Biochemist: The target is the variable region of a T-cell receptor beta chain, 3H.25. Where does our antibody Fv sit on it?

Target: MATRLLCYTVLCLLGARILNSKVIQTPRYLVKGQGQKAKMRCIPEKGHPVVFWYQQNKNNEFKFLINFQNQEVLQQIDMTEKRFSAECPSNSPCSLEIQSSEAGDSALYLCASSLFGTSDYTFGSGTRLLVIGKA

Starting design: VH: EVKLVESGGGLVAPGGSLKLSCAASGFTSLNYSDSWVRQTPEKRLEWVAYISSGGSSTYYPDTVKGRFTISRDNAKNTLYLQMSSLKSEDTAIYYCIRRYNFEKYWGQGTTLTVSS VL: DVLMTQTPLSLPVSLGDQASISCRSSQTLSYGGSYAFLEWYLQKPGQSPKLLIYRISNLFSGVPDRFSGSGSGTDFTLKISRVEAEDLGVYYCFQSLQMPRTFGGGTKLEIK

A model of the two together, with the target as the first chain:
């Protein structure tokens, strides 16, 4: 119950923040063939130095991919390190790009920003990626 | 095995220009930042240039802004520092640095001396 | 700019002694702990600086557990519980919260 409550607390905060979100993700939907690059963008909330990327799978579980502070990569998982290219420039949107799309990459990709990096996350509406057979 | 190797240091007259290189090898991460840090003869460390993983974001402290330019050629795995209008206070050992996942990799350094 | 002040500038010790090095920032580097932006480096003679501790208190890979870091807000401490010969050199604190990123002035750990 405590673990489930913590997960649902984050999801509830996401829902409330999405309705009034200042994090802008584009595109909303993205369709790519296997092997193609898939690029998506995020404009974090103004004044938030910390930016996160998550992948939400079909079981509604969030998988952390990479985070930034002030254009610097703080943490990333092995999959991101090897298969994704990401950047948060000071004067343009943050980007996340899959170098060679696979069927398992089909998911909702969420961008979040935070002032302190520990709480008070603002989430975007996400980019839904669908990877189809041969393009 | 990861490796950073600086080159291009030397003796330059005041007002002169010099370009440093840093060859990177063995790195497998796609997402990192690169920087130049210098160490003065008094052993003070000063961060002097930053470039983001995609190369579209750079930063310089006021002490070198307008005179130094960081750049990277990803095809050659090489980081550069173009320096101009050099002053005696720019005399230092220059280290290139690559950072990701709280890891920080330093080169061995290359020395710039600005003297008449 | 965030000014980083280290004390002492020189710390003479005997092997086996405890050592304590202080670093003070002109601005708060820690807001609730999770993304604390304070690091410690050791530079041995003839070498480039090497990371010892990140995020105030986390030992970098391969760093002996005789090293420890602590602190919060603006005041930070590096401790060595039993100094060995390989620990001699210059210690630097470093902040990455704000641009420009800045180092402390260094503390030389040396034999009495």
């Amino acid at each position: 119950m405590a673990t489930r409550l913590l997960c649902y607390t984050v999801l509830c905060l996401l829902g409330a923040r999405i309705l009034n979100s200042k994090v802008i993700q584009t595109p909303r939907y993205l369709v790519k063939g296997q092997g193609q690059k898939a690029k998506m963008r995020c404009i974090p909330e103004k004044g938030h130095p910390v930016v996160f990327w998550y992948q939400q799978n079909k079981n509604n579980e969030f998988k952390f991919l990479i985070n930034f502070q002030n254009q610097e990569v703080l943490q990333q998982i092995d999959m991101t390190e090897k298969r994704f290219s990401a950047e948060c420039p000071s004067n343009s949107p943050c980007s996340l790009e899959i170098q060679s799309s696979e069927a398992g990459d089909s998911a909702l990709y969420l961008c979040a920003s935070s002032l302190f990096g520990t709480s008070d996350y603002t989430f975007g509406s996400g980019t839904r990626l669908l990877v189809i057979g041969k393009a | 095995e990861v490796k950073l190797v600086e080159s291009g240091g030397g003796l330059v007259a005041p007002g002169g220009s010099l370009k440093l290189s840093c060859a990177a090898s063995g790195f497998t991460s796609l997402n990192y930042s690169d920087s130049w840090v210098r160490q003065t003869p008094e052993k003070r460390l000063e961060w002097v240039a930053y470039i983001s993983s995609g190369g579209s974001s750079t930063y310089y402290p006021d002490t070198v802004k307008g005179r130094f330019t960081i750049s990277r050629d990803n095809a050659k795995n090489t980081l550069y520092l173009q320096m101009s209008s050099l002053k005696s206070e720019d005399t230092a050992i220059y280290y290139c640095i690559r950072r990701y996942n709280f890891e920080k990799y330093w080169g061995q350094g290359t020395t710039l001396t600005v003297s008449s | 700019d965030v000014l980083m002040t280290q004390t002492p500038l020189s710390l003479p010790v005997s092997l086996g002694d405890q050592a304590s090095i202080s670093c003070r920032s002109s601005q708060t580097l820690s807001y609730g702990g999770s993304y604390a932006f304070l690091e410690w480096y050791l530079q041995k003679p003839g070498q480039s600086p090497k990371l010892l501790i990140y995020r105030i208190s986390n030992l970098f890979s391969g760093v002996p557990d005789r090293f420890s870091g602590s602190g919060s807000g603006t005041d930070f401490t590096l401790k060595i519980s039993r100094v060995e010969a390989e620990d001699l050199g210059v210690y630097y604190c470093f902040q990455s919260l704000q641009m420009p990123r800045t180092f402390g002035g260094g503390t030389k750990l040396e034999i009495k």

Structural biologist: On strands and loops from about Ile66 to Pro89, including a short helix. Numbering is sequential along each chain; antibody residues carry VH or VL, and the rest are the target's. All structures here are predictions, and every effect on binding is computed from them, not measured.

Biochemist: What comes of VH Ser33 to Asn, VL Leu97 to Phe and VL Arg101 to Lys?

Structural biologist: The modelled interface improves, and this becomes the template, the design later replacements build on. In CDR-H1, VH Ser33 only grazed Glu72; the longer Asn rests against it and hydrogen-bonds to the Val73 backbone. In CDR-L3, VL Phe97 gains Phe116 and a backbone bond to Gln69, while VL Lys101 preserves the Glu72 salt bridge. No single replacement can be credited.

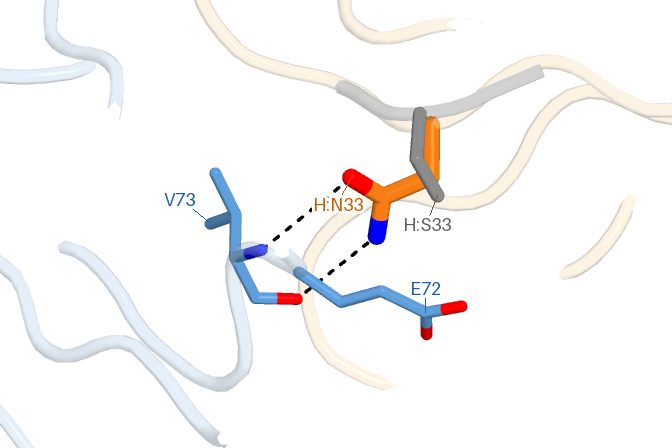
VH Ser33 to Asn beside Glu72 and Val73, with the old side chain gray, the new orange and target residues blue. Only one of the repeated predictions is pictured each time, with dashes for its possible hydrogen bonds; the description keeps to bonds found in a majority of the models.

Biochemist: And VH Gly55 to Arg with VH Ser56 to Asn, in CDR-H2?

Structural biologist: That underperforms the template in silico. VH Arg55, like the glycine, hardly reaches Glu87, so its charge finds no partner. VH Asn56 still hydrogen-bonds to Glu87 and adds contact with Pro89, but loses the bond serine's backbone made, which may be the cost.

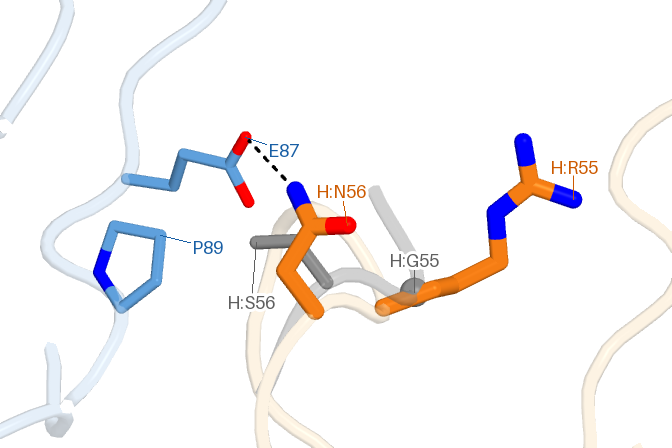
VH Ser56 to Asn and VH Gly55 to Arg, with Glu87 and Pro89.

Biochemist: How about VH Asn33 to Asp, VH Arg99 to Tyr and VL Arg55 to Lys?

Structural biologist: The modelled interface deteriorates sharply, with no reliable placement for the antibody. VH Arg99 in CDR-H3 formed a salt bridge with Glu72; removing it while adding an acid nearby plausibly turns attraction into repulsion. VL Arg55 had no consistent contact.

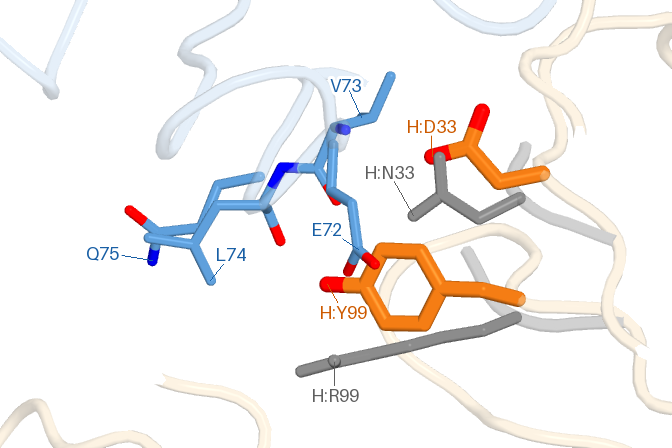
VH Asn33 to Asp and VH Arg99 to Tyr, overlaid on the template's pose near Glu72, Val73, Leu74 and Gln75.

Biochemist: What about VH Gly54 to Asp with VL Tyr31 to Leu?

Structural biologist: It underperforms badly in silico, and its pose is uncertain. The VH Gly54 backbone bonded to Glu87, so Asp would bring like charges together. In CDR-L1, Leu removes the VL Tyr31 ring that lay against Phe116. Either could matter.

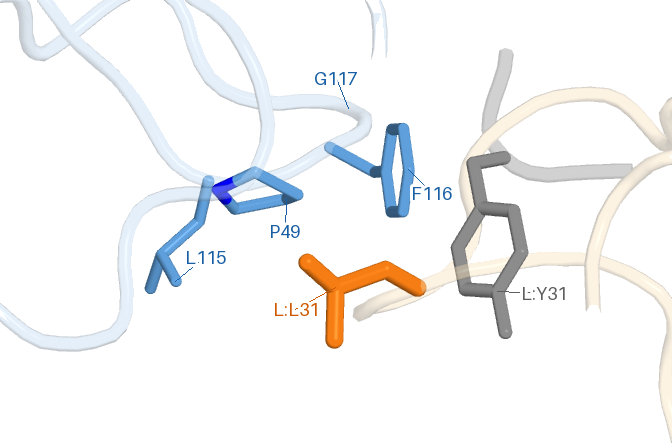
VL Tyr31 to Leu, overlaid on the template's pose near Pro49, Leu115, Phe116 and Gly117.

Biochemist: Suppose VH Asn33 to Asp is paired with VH Ser57 to Tyr?

Structural biologist: The modelled interface deteriorates. VH Asp33 gives up the Val73 bond and sits close to Glu72, probably repelling it. VH Tyr57 keeps serine's contact with Gln71 and reaches Ser90, but neighbouring VH Gly54 loses its bond to Glu87.

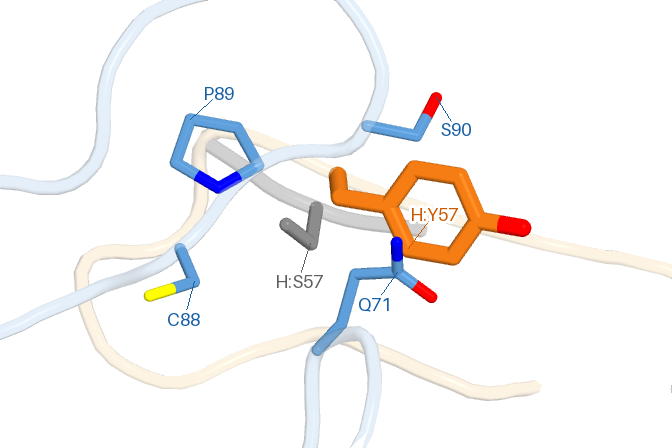
VH Ser57 to Tyr, with Gln71, Cys88, Pro89 and Ser90.

Biochemist: Take VH Ser29 to Phe, VH Tyr50 to Leu and VH Ser52 to Asp.

Structural biologist: Together they underperform by a wide margin in silico, leaving no trustworthy pose. Each replacement removes a hydroxyl: VH Ser29 bonded to Gln76, VH Tyr50 to the Gln71 backbone and VH Ser52 to Glu87. Asp would also face that glutamate with a matching charge.

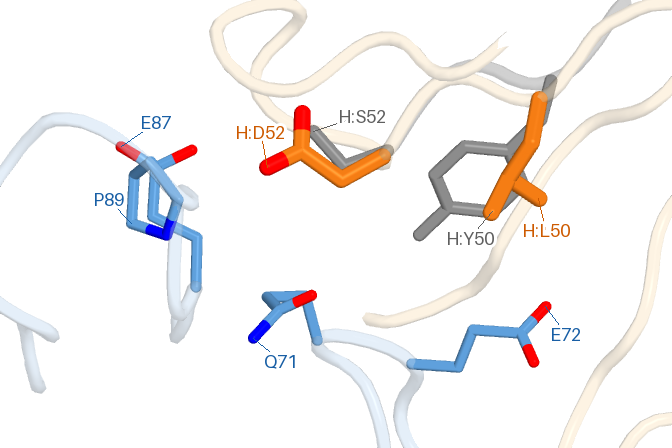
VH Tyr50 to Leu and VH Ser52 to Asp, with Gln71, Glu72, Glu87 and Pro89.

Biochemist: What follows from VH Ser53 to Val, VL Phe37 to Leu and VL Ser96 to Leu?

Structural biologist: A large deterioration of the modelled interface. VH Val53 stays marginal, like the serine. VL residue 37 leaves Gln69 and Phe116, VL residue 96 had only skimmed Gln69, and both leucines now press on Glu72. VH Asn33 loses Glu72 and Val73, so greasy side chains may be crowding out a polar partner.

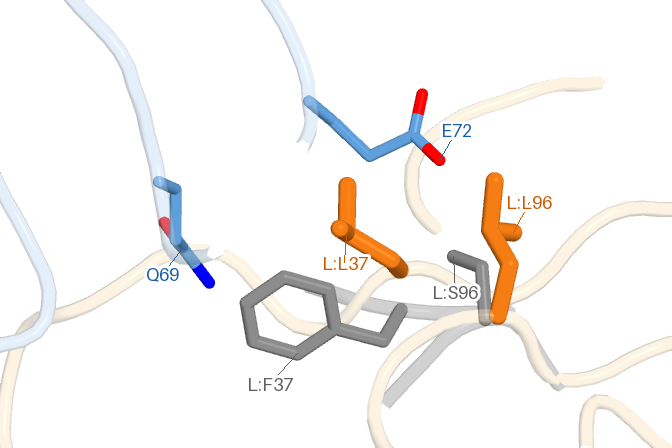
VL Phe37 to Leu and VL Ser96 to Leu near Gln69 and Glu72, with the template overlaid on the new pose.

Biochemist: And VH Asn33 to Ser, VH Gly54 to Phe and VL Phe37 to Tyr?

Structural biologist: This design underperforms in silico. VH Ser33 seems too short to reach the Val73 backbone. VH Phe54 lies against Ser85 and Glu87 but forfeits glycine's backbone bond, and VL Tyr37 keeps Gln69 while exchanging Phe116 for Leu74. The new packing apparently fails to repay the lost hydrogen bonds.

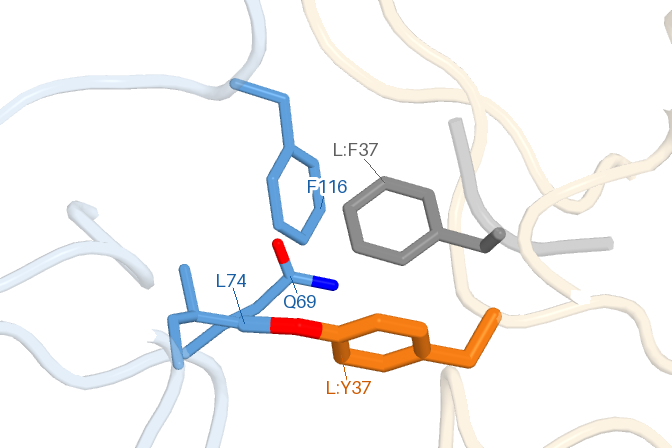
VL Phe37 to Tyr, with Gln69, Leu74 and Phe116.

Biochemist: How does VH Asn31 to Arg fare with VH Ser57 to Asn?

Structural biologist: The modelled interface deteriorates. The compact VH Asn31 nestled against Ile66 and Ser85, hydrogen-bonding to Gln76 and the backbones of Phe84 and Ala86. Arg, perhaps too long for that niche, touches only Glu81. The antibody shifts, VH Ser29 and VH Leu30 lose their hydrogen bonds, and VH Asn57 merely brushes Gln71, where serine packed.

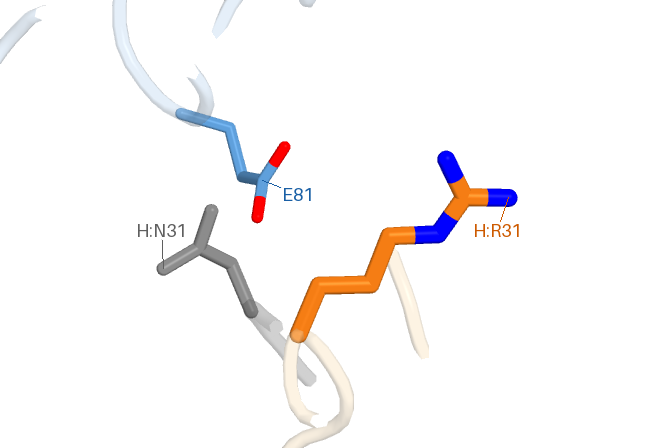
VH Asn31 to Arg beside Glu81, with the template overlaid on the new pose.

Biochemist: What about VH Leu30 to His, VL Tyr31 to Thr and VL Tyr35 to Trp?

Structural biologist: The modelled interface holds about level, and the template stays. The pose moves: VH His30 bonds to Glu81 but abandons leucine's packing on Lys82, Arg83 and Phe84. VL Thr31 still meets Phe116, while VL Trp35 trades Val50 and Phe116 for Phe52, Asn67 and Gln75. Gains and losses may cancel.

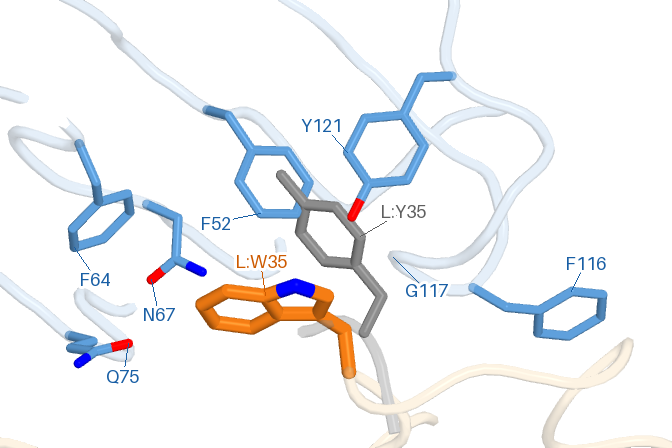
VL Tyr35 to Trp near Phe52, Asn67, Gln75 and Phe116, with the template overlaid on the new pose.

Biochemist: And VH Asn31 to Ser with VH Arg99 to Trp?

Structural biologist: It underperforms heavily in silico, and no dependable pose emerges. Ser is probably too short to span Gln76, Phe84 and Ala86 as the amide did, and neutral Trp cannot form the Glu72 salt bridge.

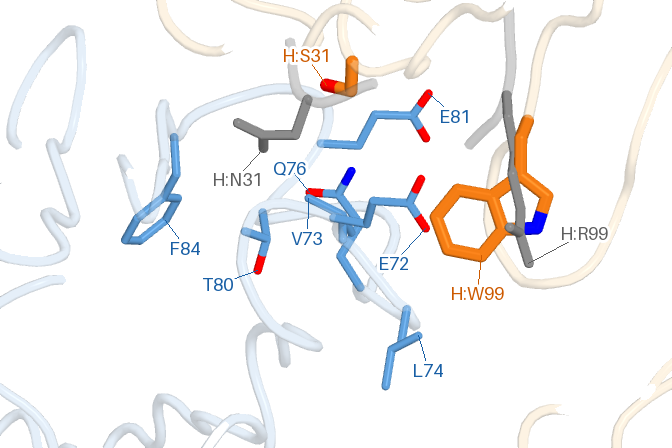
VH Asn31 to Ser and VH Arg99 to Trp, with Glu72, Gln76, Glu81 and Phe84.

Biochemist: Consider VH Ser29 to Pro, VH Leu30 to Thr and VH Phe102 to Arg.

Structural biologist: The modelled interface deteriorates greatly. VH Pro29 drops serine's contacts with Gln76 and Glu81, and VH Thr30 bonds to the Glu81 backbone without leucine's packing. In the shifted pose, VH Arg102 adds hydrogen bonds to Leu74 and Gln75, where Phe simply rested on Gln75. That seems insufficient to offset the disturbed CDR-H1.

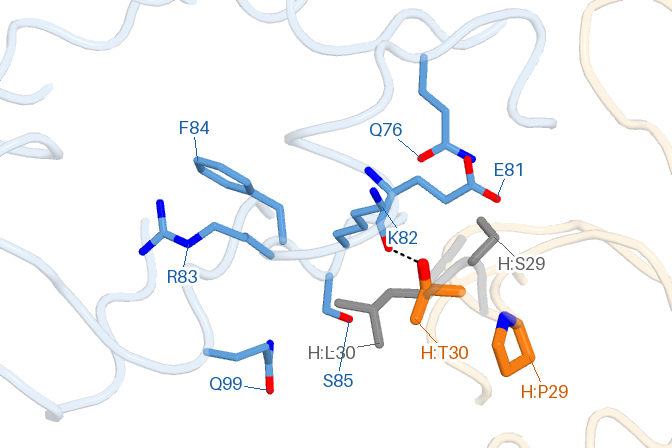
VH Leu30 to Thr and VH Ser29 to Pro, with Gln76, Glu81, Lys82, Arg83 and Phe84.

Biochemist: What happens with VH Ser56 to Val and VL Met99 to Asn?

Structural biologist: The pair outperforms the template in silico and replaces it. VH Val56 exchanges serine's hydrogen bonds to Glu87 for packing against Glu87 and Pro89, and a small nonpolar group may suit the proline ring. VL Asn99 in CDR-L3 largely withdraws from Glu72, which Met touched, possibly freeing that charge. Their contributions cannot be separated.

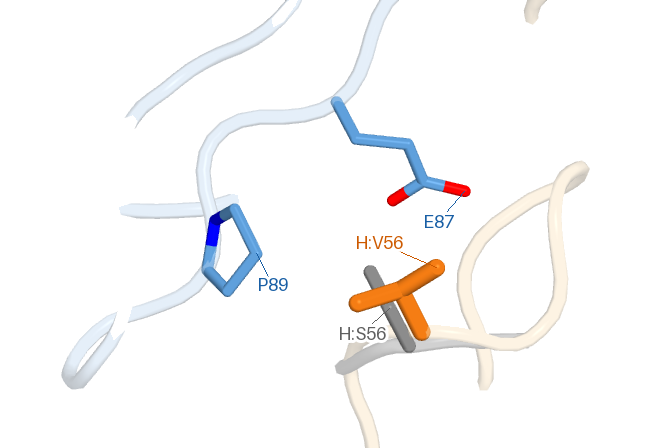
VH Ser56 to Val, with Glu87 and Pro89.

Biochemist: And VH Leu30 to Phe with VL Phe97 to Leu?

Structural biologist: The modelled interface deteriorates severely. VH Phe30 scarcely reaches Glu81, losing leucine's backbone bond and its packing from Glu81 to Phe84, while VH Asn31 loses Ile66 and Ala86. VL Leu97 still contacts Phe116 and adds a backbone bond to Gln69, so the bulky VH ring is the likelier cause.

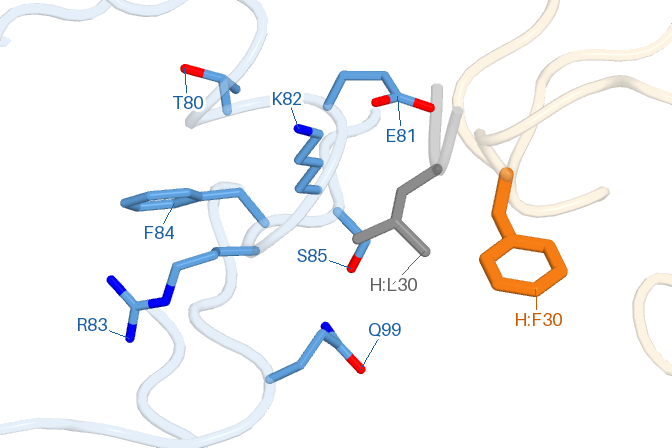
VH Leu30 to Phe, with Glu81, Lys82, Arg83 and Phe84.

Biochemist: How about VH Leu30 to Pro, VH Asn31 to Met and VL Phe97 to Ile?

Structural biologist: In silico, it underperforms drastically. VH Pro30, which has no backbone NH, loses steady contact with the target. VH Met31 cannot reproduce the amide's bonds and touches only Glu81. VL Ile97 retains Phe116, but the antibody moves, presumably because CDR-H1 has lost its footing.

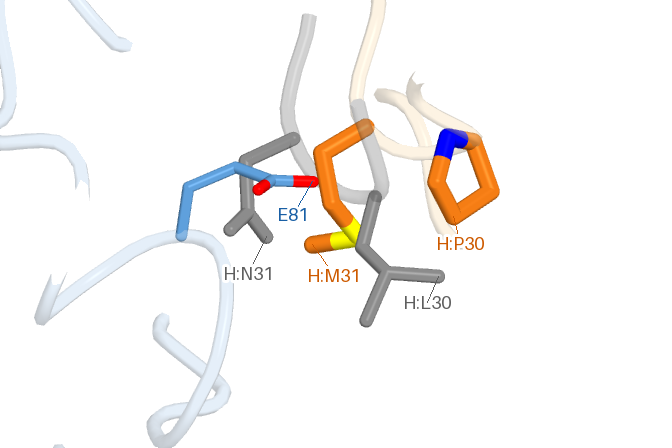
VH Asn31 to Met and VH Leu30 to Pro near Glu81, with the template overlaid on the new pose.

Biochemist: What of VH Ser52 to Tyr, VH Gly54 to Leu and VL Tyr31 to Phe?

Structural biologist: There is a steep deterioration in the modelled interface. Both VH positions lose their hydrogen bonds to Glu87: VH Tyr52 lies against Gln71 and Glu72, and VH Leu54 against Ser85 and Glu87. VL Phe31 slips off Phe116, and VH Leu30 loses Glu81. The added CDR-H2 bulk may pry the antibody away.

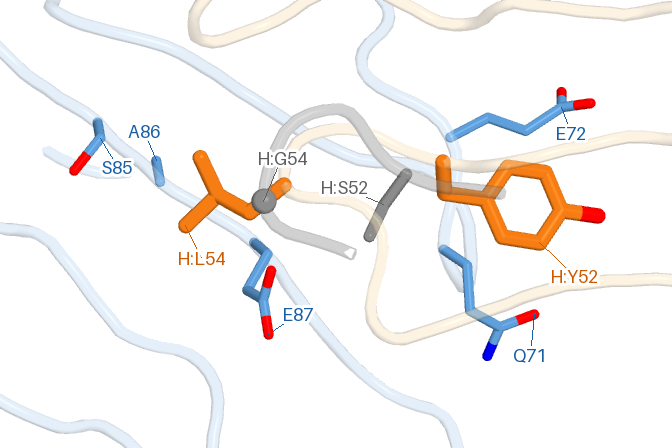
VH Gly54 to Leu and VH Ser52 to Tyr, with Gln71, Glu72, Ser85, Ala86 and Glu87.

Biochemist: Which design stands best overall?

Structural biologist: The one carrying VH Asn33, VH Val56, VL Phe97, VL Asn99 and VL Lys101. It far outperforms the start in silico, though its predicted interface is only moderately confident.

Its sequence: VH: EVKLVESGGGLVAPGGSLKLSCAASGFTSLNYNDSWVRQTPEKRLEWVAYISSGGVSTYYPDTVKGRFTISRDNAKNTLYLQMSSLKSEDTAIYYCIRRYNFEKYWGQGTTLTVSS VL: DVLMTQTPLSLPVSLGDQASISCRSSQTLSYGGSYAFLEWYLQKPGQSPKLLIYRISNLFSGVPDRFSGSGSGTDFTLKISRVEAEDLGVYYCFQSFQNPKTFGGGTKLEIK

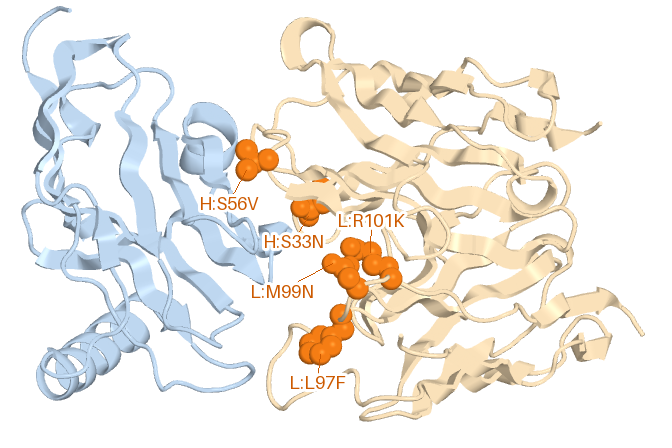
The whole complex, with the target pale blue, the antibody pale orange and side chains that differ from the start as orange spheres.

Biochemist: So what does this target want from a binder?

Structural biologist: Replacements always came in groups, so single-position preferences are inferences. The predictions favor a close-fitting CDR-H1: VH Ser29 bonding to Gln76, VH Leu30 packing from Glu81 to Phe84, and the amides of VH Asn31 and VH Asn33 reaching the target's backbone. They favor positive charges around Glu72, from VH Arg99 and VL Lys101, with VH Tyr50 alongside. At Glu87 they favor small hydrogen-bond donors, VH Ser52 and VH Gly54, with nonpolar VH Val56 against Pro89. VL contacts near Phe116 appear more adaptable. They disfavor acids beside Glu72 or Glu87, proline in CDR-H1, and bulky side chains at VH positions 31, 52 and 54.